# Fitting an antibody to the aromatic face of a DUF995 protein

How does an antibody grip a surface where greasy rings lie next to charged groups? Covering the rings can be favorable, but burying a charge without a partner is costly. This site, formed largely by the strands of a DUF995 domain-containing protein from Roseobacteraceae, poses both problems.

Target sequence: MQILNTVKWAAVAALMAGPILAQDQVWPDRDSDTLLSQSDLQDRLTGRTLVFFDGGTSAYKRDGTYQWTYAGGGDWHGMWRTMEGSVVCVDFITEVTRCDRIVESSDRLVVLTADGQRFPVKTTE

Starting antibody Fv: VH: EVQLVESGGGLVQPGKSLKLSCEASGFTFILYDMHWVRQAPGRGLESVAYISMFGSLIKYADAVKGRFTVSRDNAKNLLFLQMNILKSEDTAMYYCARGIWYNAYWGQGTMVTVSS VL: DIQMTQSPSSLPASLGDRVTINCQASQDIDIAVNWYQQKPGKAPKLLIYYADILQDGVPSRFSGSGSGRDSSFTISSLESEDIGSYYCQQSLEKLFTFGPGTKLEIK

Computed backbone of the complex, before any changes:
Amino acid sequence: MQILNTVKWAAVAALMAGPILAQDQVWPDRDSDTLLSQSDLQDRLTGRTLVFFDGGTSAYKRDGTYQWTYAGGGDWHGMWRTMEGSVVCVDFITEVTRCDRIVESSDRLVVLTADGQRFPVKTTE
Amino acid sequence: EVQLVESGGGLVQPGKSLKLSCEASGFTFILYDMHWVRQAPGRGLESVAYISMFGSLIKYADAVKGRFTVSRDNAKNLLFLQMNILKSEDTAMYYCARGIWYNAYWGQGTMVTVSS
Amino acid sequence: DIQMTQSPSSLPASLGDRVTINCQASQDIDIAVNWYQQKPGKAPKLLIYYADILQDGVPSRFSGSGSGRDSSFTISSLESEDIGSYYCQQSLEKLFTFGPGTKLEIK
Repeated sequence: MQILNTVKWAAVAALMAGPILAQDQVWPDRDSDTLLSQSDLQDRLTGRTLVFFDGGTSAYKRDGTYQWTYAGGGDWHGMWRTMEGSVVCVDFITEVTRCDRIVESSDRLVVLTADGQRFPVKTTE
Repeated sequence: EVQLVESGGGLVQPGKSLKLSCEASGFTFILYDMHWVRQAPGRGLESVAYISMFGSLIKYADAVKGRFTVSRDNAKNLLFLQMNILKSEDTAMYYCARGIWYNAYWGQGTMVTVSS
Repeated sequence: DIQMTQSPSSLPASLGDRVTINCQASQDIDIAVNWYQQKPGKAPKLLIYYADILQDGVPSRFSGSGSGRDSSFTISSLESEDIGSYYCQQSLEKLFTFGPGTKLEIK
């Protein structure tokens, strides 16, 4: 569990380390995207599973746990939390943190990654 | 900036082995699936190997099963392809590619030539 | 494994032409099809993903469509820099598989 705390501190340190602030993260937004408030994002994800077109899934459980599952087997566990700016972060059990922005576009959720990619959600269950 | 740099290609005789490396930078490597894709001269793209972000799921093309092994060192941001029992039909440019759902980022490739 | 076919294999065209390349999967892949451009001596470049989503920075003259087993890729008005090879790819299942390619040439 000490490594998990180290990942949290590393993420916070990155946010506070220099002239580049966390809100300066460039997301691959488009004009048609609608950002969700932190509370709306929380409500849209809690107890839900996002299903992607390859059959992979992101489960945001009510107890605050997160599970990613590949269609072909294999899964990853962590703890999820929402942030302002329509952002969700997962602190994985492997001590790595991943944050994505989730937006609504054309009546569909779309996952935006920090490195510039867009992953449309097929269904929400 | 996402960068993928392959190395380890060269001229090798049939039946011999070669190990390719791909060095990743500009992203959190452990969070991404990685792929090896090859292209024989004048031919199309062929996926060779796939490895999931923590290495729990691995897939190979039928043509290389039993001869090639993909692996990753997440602490060093390295992807590897161990190629054993090389054949002339393994002659190709070998690309390292990143992607869970599609391949948005590619290296420039490393050439492997298998010839007597 | 999911196999991909592509037609035509070679496509001579004139500047300004509307160009269409077709791709067919051996089974239903829904919209899990992606399109790549490759110029001689270069790595492939993603143009279209999930059938019709344009990669950032790709000109709007490129488009895609399709679902199920059949998909297509279109250049609305061919420009000289569009010369190269084009590949479809299924990304429903790992290992991803590519179509055999279409070589686009100015006639």

All structures and binding effects here come from computation and are not experimental findings. HC and LC mark the antibody's heavy and light chains, each numbered sequentially, and residues without a chain label belong to the target. Each mutant is built on and compared with the template, the best design so far.

## 1. HC S52N, HC M53P, HC W101Q and LC Y49F

Against the template, this mutant likely loses on binding by a wide margin. It has no reliable pose. In the template, HC S52 and HC M53 rest on Y70, LC Y49 meets R118, and HC W101 contacts F52, D54, W68 and F119. Glutamine offers far less surface than tryptophan, and proline constrains a backbone that hydrogen-bonds to Y70, but their effects cannot be separated.

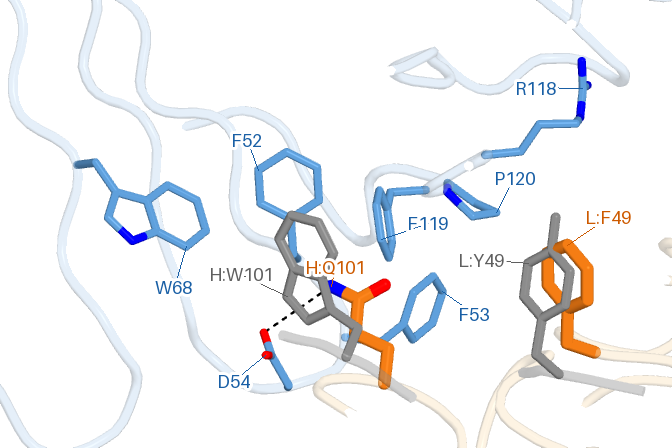
HC W101Q and LC Y49F near W68, R118 and F119, with old side chains gray, new ones orange and target residues blue. In every panel, a dashed line is a polar contact in that particular model; only those that persist from model to model count as bonds in the text.

## 2. HC I30W, HC S52M, LC L54Y and LC K94H

According to the prediction, this mutant binds much worse than the template. Its placement is uncertain. Larger side chains replace HC I30 against V96, HC S52 against Y70, and LC L54, whose backbone bonds to R30. Crowding could contribute, as could removing the lysine charge that pairs LC K94 with D54.

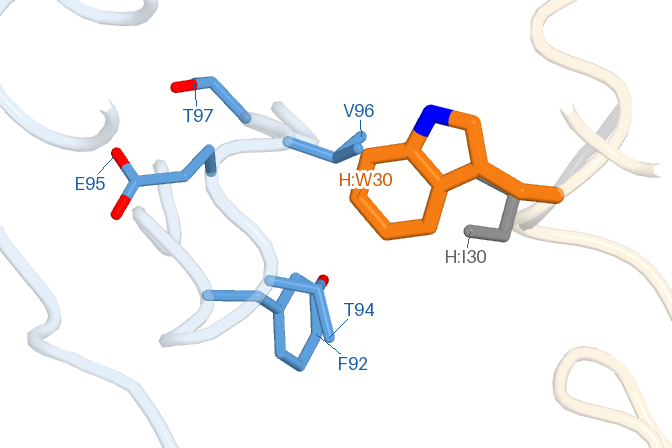
HC I30W near F92 and V96, overlaid on the template's pose.

## 3. HC Y32R, HC D33S, HC S52V and LC D56N

Here the predicted result is much weaker binding. No dependable complex emerges. The template's HC Y32 hydrogen-bonds to D115, HC D33 and HC S52 engage Y70, and LC D56 only grazes R30. Arginine might seem a natural partner for D115, but HC R98 already fills that role, so extra positive charge may add little.

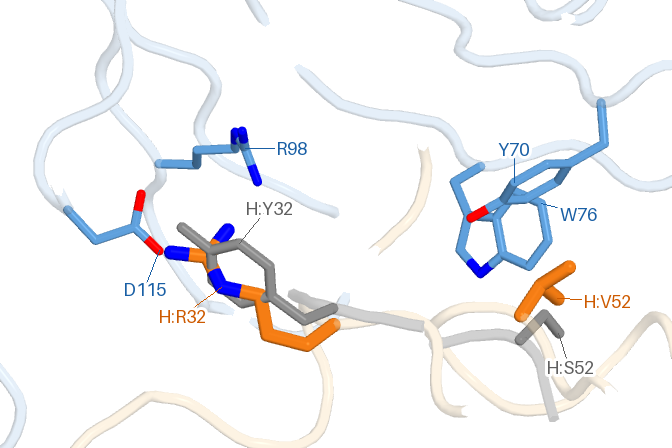
HC Y32R and HC S52V with Y70, W76, R98 and D115.

## 4. HC D33K

Binding by the HC D33K mutant is predicted to trail the template's badly. This CDR-H1 aspartate lies against Y70 and hydrogen-bonds to it. Lysine is longer, oppositely charged and unable to accept a hydrogen bond. The mutant has no trustworthy pose, but the isolated substitution suggests that a short acceptor suits this spot.

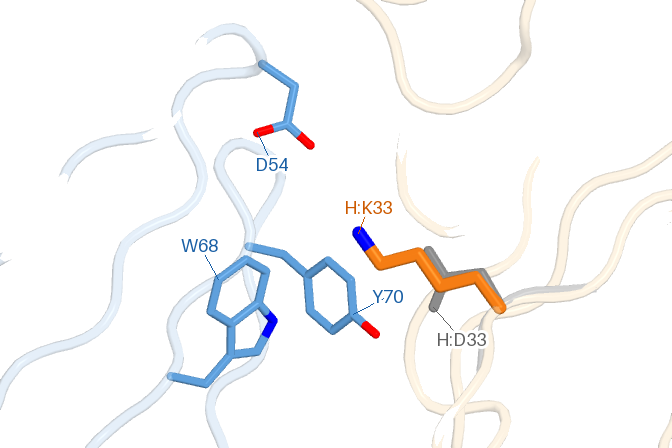
HC D33K near D54, W68 and Y70, overlaid on the template's pose.

## 5. LC L54K

Against the template, LC L54K likely ties on binding. This CDR-L2 position hydrogen-bonds to R30 through its backbone both before and after, which probably explains the tolerance. HC Y102 and LC Q55 gain contacts with Q117 without a clear benefit, and the template keeps leucine.

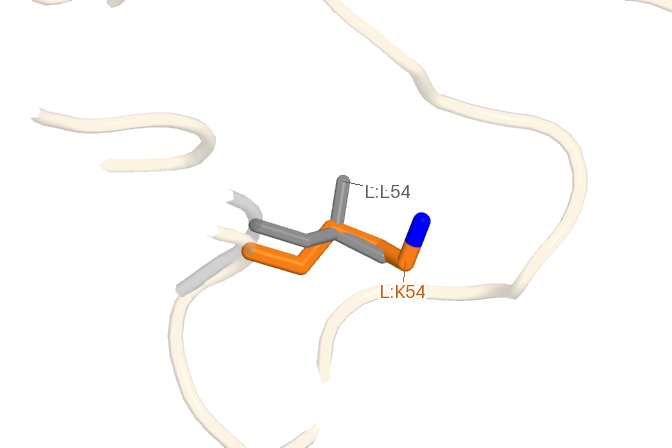
LC L54K, with no target residue close enough to draw.

## 6. LC Y49Q

According to the prediction, LC Y49Q binds worse than the template. The framework tyrosine lies against R118, and glutamine replaces its ring with a smaller, neutral amide. Lost packing may contribute, though the mutant's pose is too uncertain to tell.

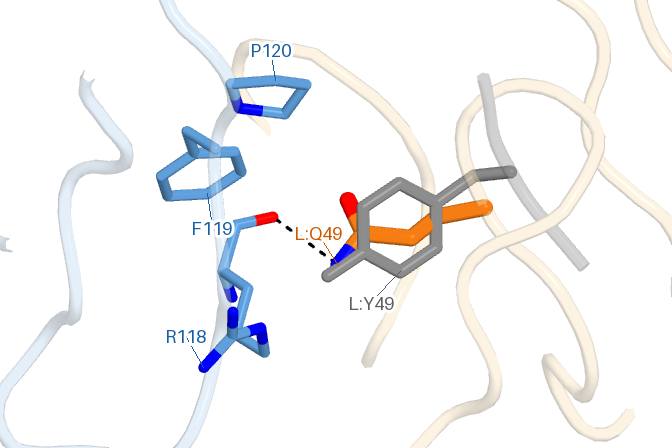
LC Y49Q beside R118, F119 and P120.

## 7. HC Y32G, HC Y50H, LC Y50R and LC S91G

The expected result is a steep drop in binding. No convincing pose is found. The substitutions remove the side chain that bonds HC Y32 to D115 and the LC Y50 ring that covers F53 and P120. HC Y50 and LC S91 only brush Y70 and D54, respectively, though new glycines could also loosen the loops.

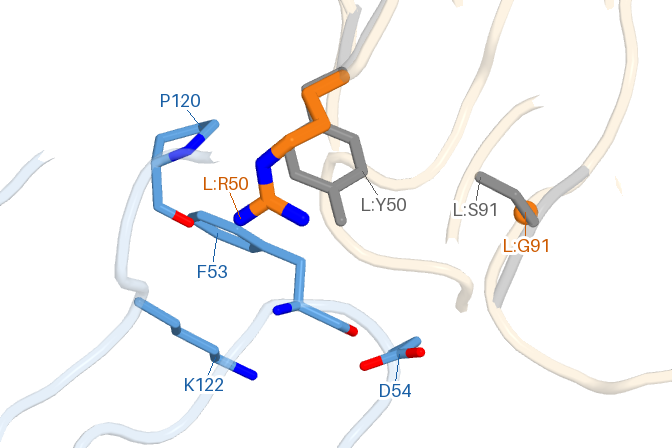
LC Y50R and LC S91G near F53, D54 and P120, overlaid on the template's pose.

## 8. LC Y49E

Binding by the LC Y49E mutant is predicted to resemble the template's. Glutamate still lies against R118, while LC D56 gains a salt bridge to R30, and HC L57 and HC Y102 add packing. Since the similarly sized glutamine fares worse, negative charge near the arginine may offset the missing ring. Tyrosine stays in the template.

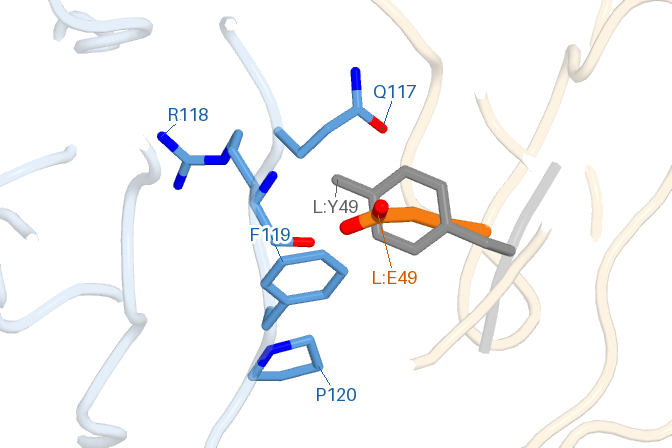
LC Y49E with Q117, R118, F119 and P120.

## 9. LC A32L

Against the template, LC A32L likely wins on binding. The CDR-L1 alanine makes no steady contact, whereas leucine reaches F53 and D54, apparently filling unused space with nonpolar surface.

The pose also shifts. HC L57 now meets Y70, and HC Y102 and LC Q55 gain contacts with Q117. Hydrogen bonds from HC M53 to Y70, HC Y102 to R118 and LC L54 to R30 are lost, so the new packing seems to outweigh them. This mutant becomes the template.

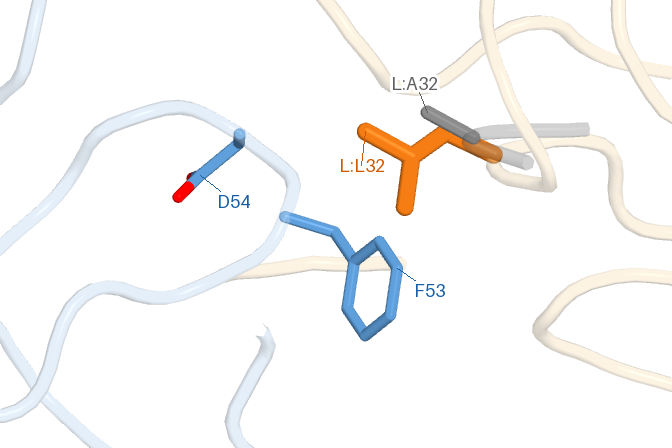
LC A32L beside F53 and D54.

## 10. HC W101K, HC Y102V, LC I31F and LC L32R

According to the prediction, this mutant binds far worse than the new template. Its pose is unresolved. HC W101 and HC Y102 normally cover F119, while LC I31 and LC L32 cover F53. Lysine and arginine could in principle pair with D54, but placing charges among these rings may cost more than it returns.

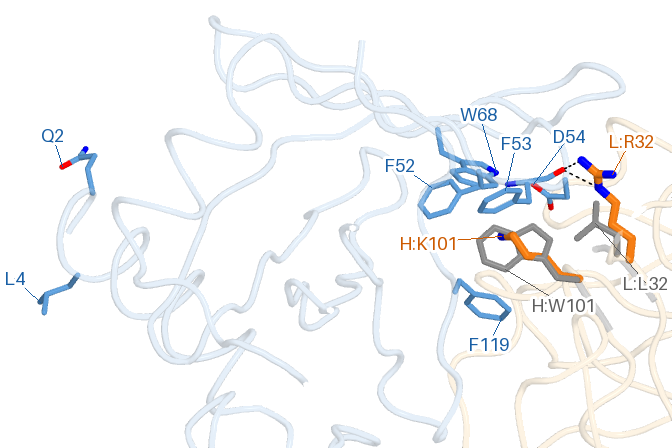
HC W101K and LC L32R with F53, D54, W68 and F119.

## 11. HC I100L, HC Y102I, HC N103L and LC K94A

This time the model predicts much stronger binding. In CDR-H3, HC L100 packs against W68 and Y70, where isoleucine had no lasting contact, perhaps because leucine branches farther from the backbone. HC I102 gives up tyrosine's hydrogen bond to Q117 but still rests on Q117 and F119.

Neither HC L103 nor the asparagine it replaces touches the target steadily, and LC K94A removes what is by now a marginal contact with D54. Elsewhere, HC M53 regains its backbone bond and packing with Y70, and LC Y49 reaches F119. Better coverage of the rings is a plausible explanation, though no substitution can be credited alone. All four enter the template.

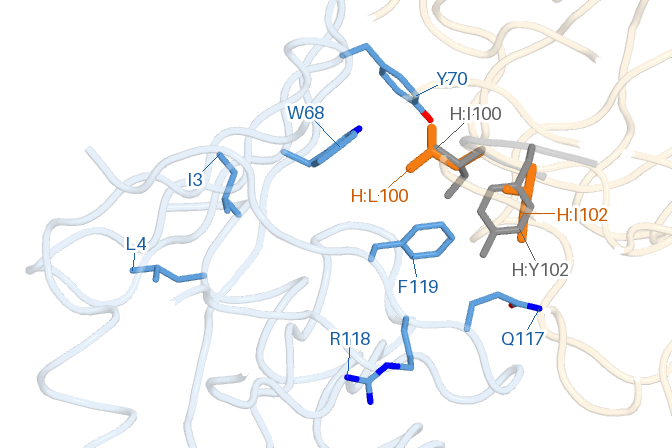
HC Y102I and HC I100L with W68, Y70, Q117 and F119.

## 12. HC Y105F, LC L32W, LC I53L and LC S91G

Binding by this mutant is predicted to fall far short of the template's. The model cannot place it reliably. Tryptophan may overfill the space LC L32 occupies beside F53 and D54, while HC Y105 loses its hydroxyl near D115. LC I53 and LC S91 have only glancing contacts to lose.

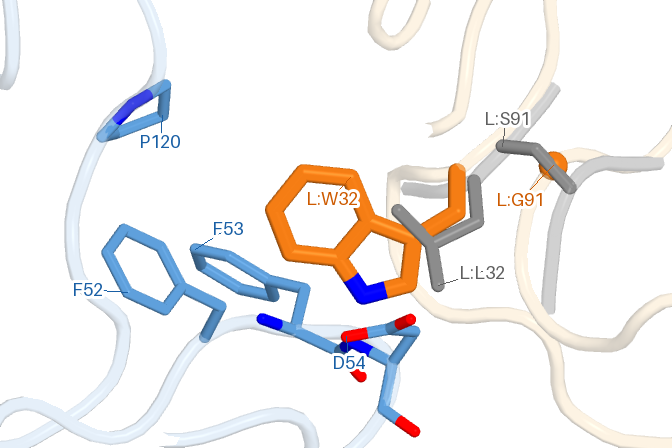
LC L32W and LC S91G near F53 and D54, overlaid on the template's pose.

## 13. HC Y32K, HC F54M, HC I102K and LC Y49W

Against the template, this mutant likely loses heavily on binding. No firm pose results. HC Y32 loses its ring beside D115, as does HC F54 beside W76 and T94. HC I102K introduces charge by F119, and LC Y49W replaces a tyrosine now bonded to the R118 backbone. Any of these could contribute.

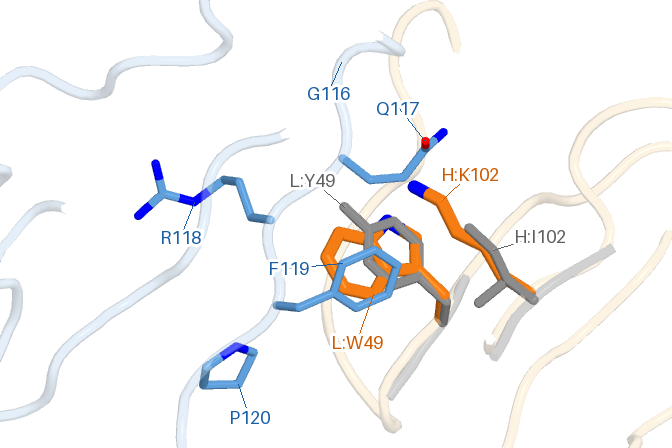
LC Y49W and HC I102K near Q117, R118 and F119, overlaid on the template's pose.

## 14. HC L31V, HC S56N, LC Y50R and LC L92I

According to the prediction, this mutant binds much more weakly than the template. Its geometry remains uncertain. Valine shortens HC L31, which reaches F92, V96 and R98, and arginine replaces the LC Y50 ring over F53, F119 and P120. These seem likelier causes than HC S56N or LC L92I, at positions that only skim the target.

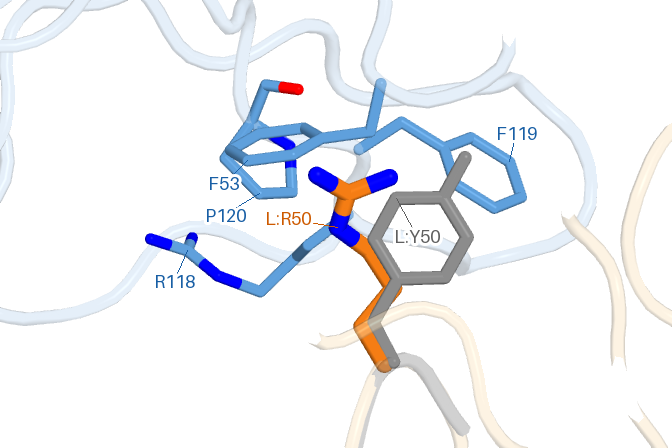
LC Y50R near F53, F119 and P120, overlaid on the template's pose.

## 15. HC L31F, HC Y32W, HC D33Q and LC I31W

This mutant is predicted to show far weaker binding than the template. It yields no credible pose. Every side chain grows at an existing contact: HC L31 with F92 and V96, HC Y32 with D115, HC D33 with Y70, and LC I31 with F53. The added bulk may crowd surfaces that already fit.

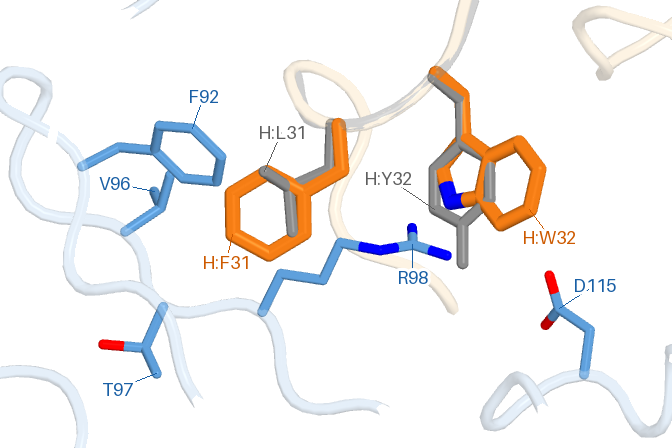
HC L31F and HC Y32W near F92, V96 and D115, overlaid on the template's pose.

## What this target wants

The best design is mutant 11, carrying LC A32L, LC K94A, HC I100L, HC Y102I and HC N103L. Its modelled interface is confident, and it is predicted to bind far better than the starting antibody.

Final sequence: VH: EVQLVESGGGLVQPGKSLKLSCEASGFTFILYDMHWVRQAPGRGLESVAYISMFGSLIKYADAVKGRFTVSRDNAKNLLFLQMNILKSEDTAMYYCARGLWILAYWGQGTMVTVSS VL: DIQMTQSPSSLPASLGDRVTINCQASQDIDILVNWYQQKPGKAPKLLIYYADILQDGVPSRFSGSGSGRDSSFTISSLESEDIGSYYCQQSLEALFTFGPGTKLEIK

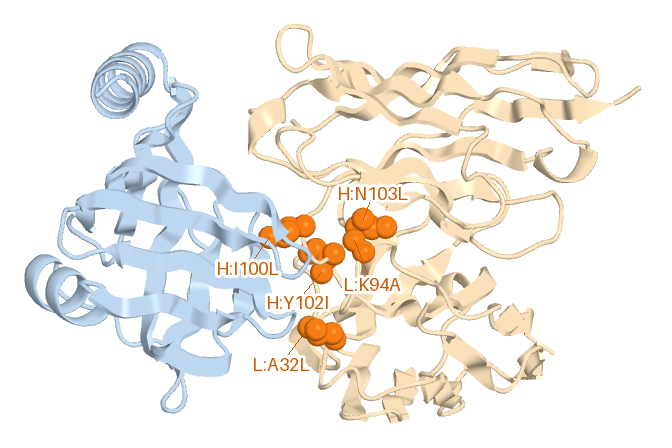
The final complex, with the target pale blue, the antibody pale orange and side chains that differ from the start as orange spheres.

The predictions favor medium-sized nonpolar side chains against the target's rings: LC L32 at F53, HC L100 at W68 and Y70, HC I102 at F119, and HC L31 at F92. Aromatic HC W101, HC F54, LC Y49 and LC Y50 extend that coverage. Polar partners complete it, with HC D33 at Y70, HC Y32 and HC R98 at D115, and LC D30 at K122.

The predictions argue against lysine at HC 33 and glutamine at LC 49. More tentatively, since the evidence comes from combined substitutions, they discourage positive charges on the aromatic patch and bulkier rings where contacts already exist.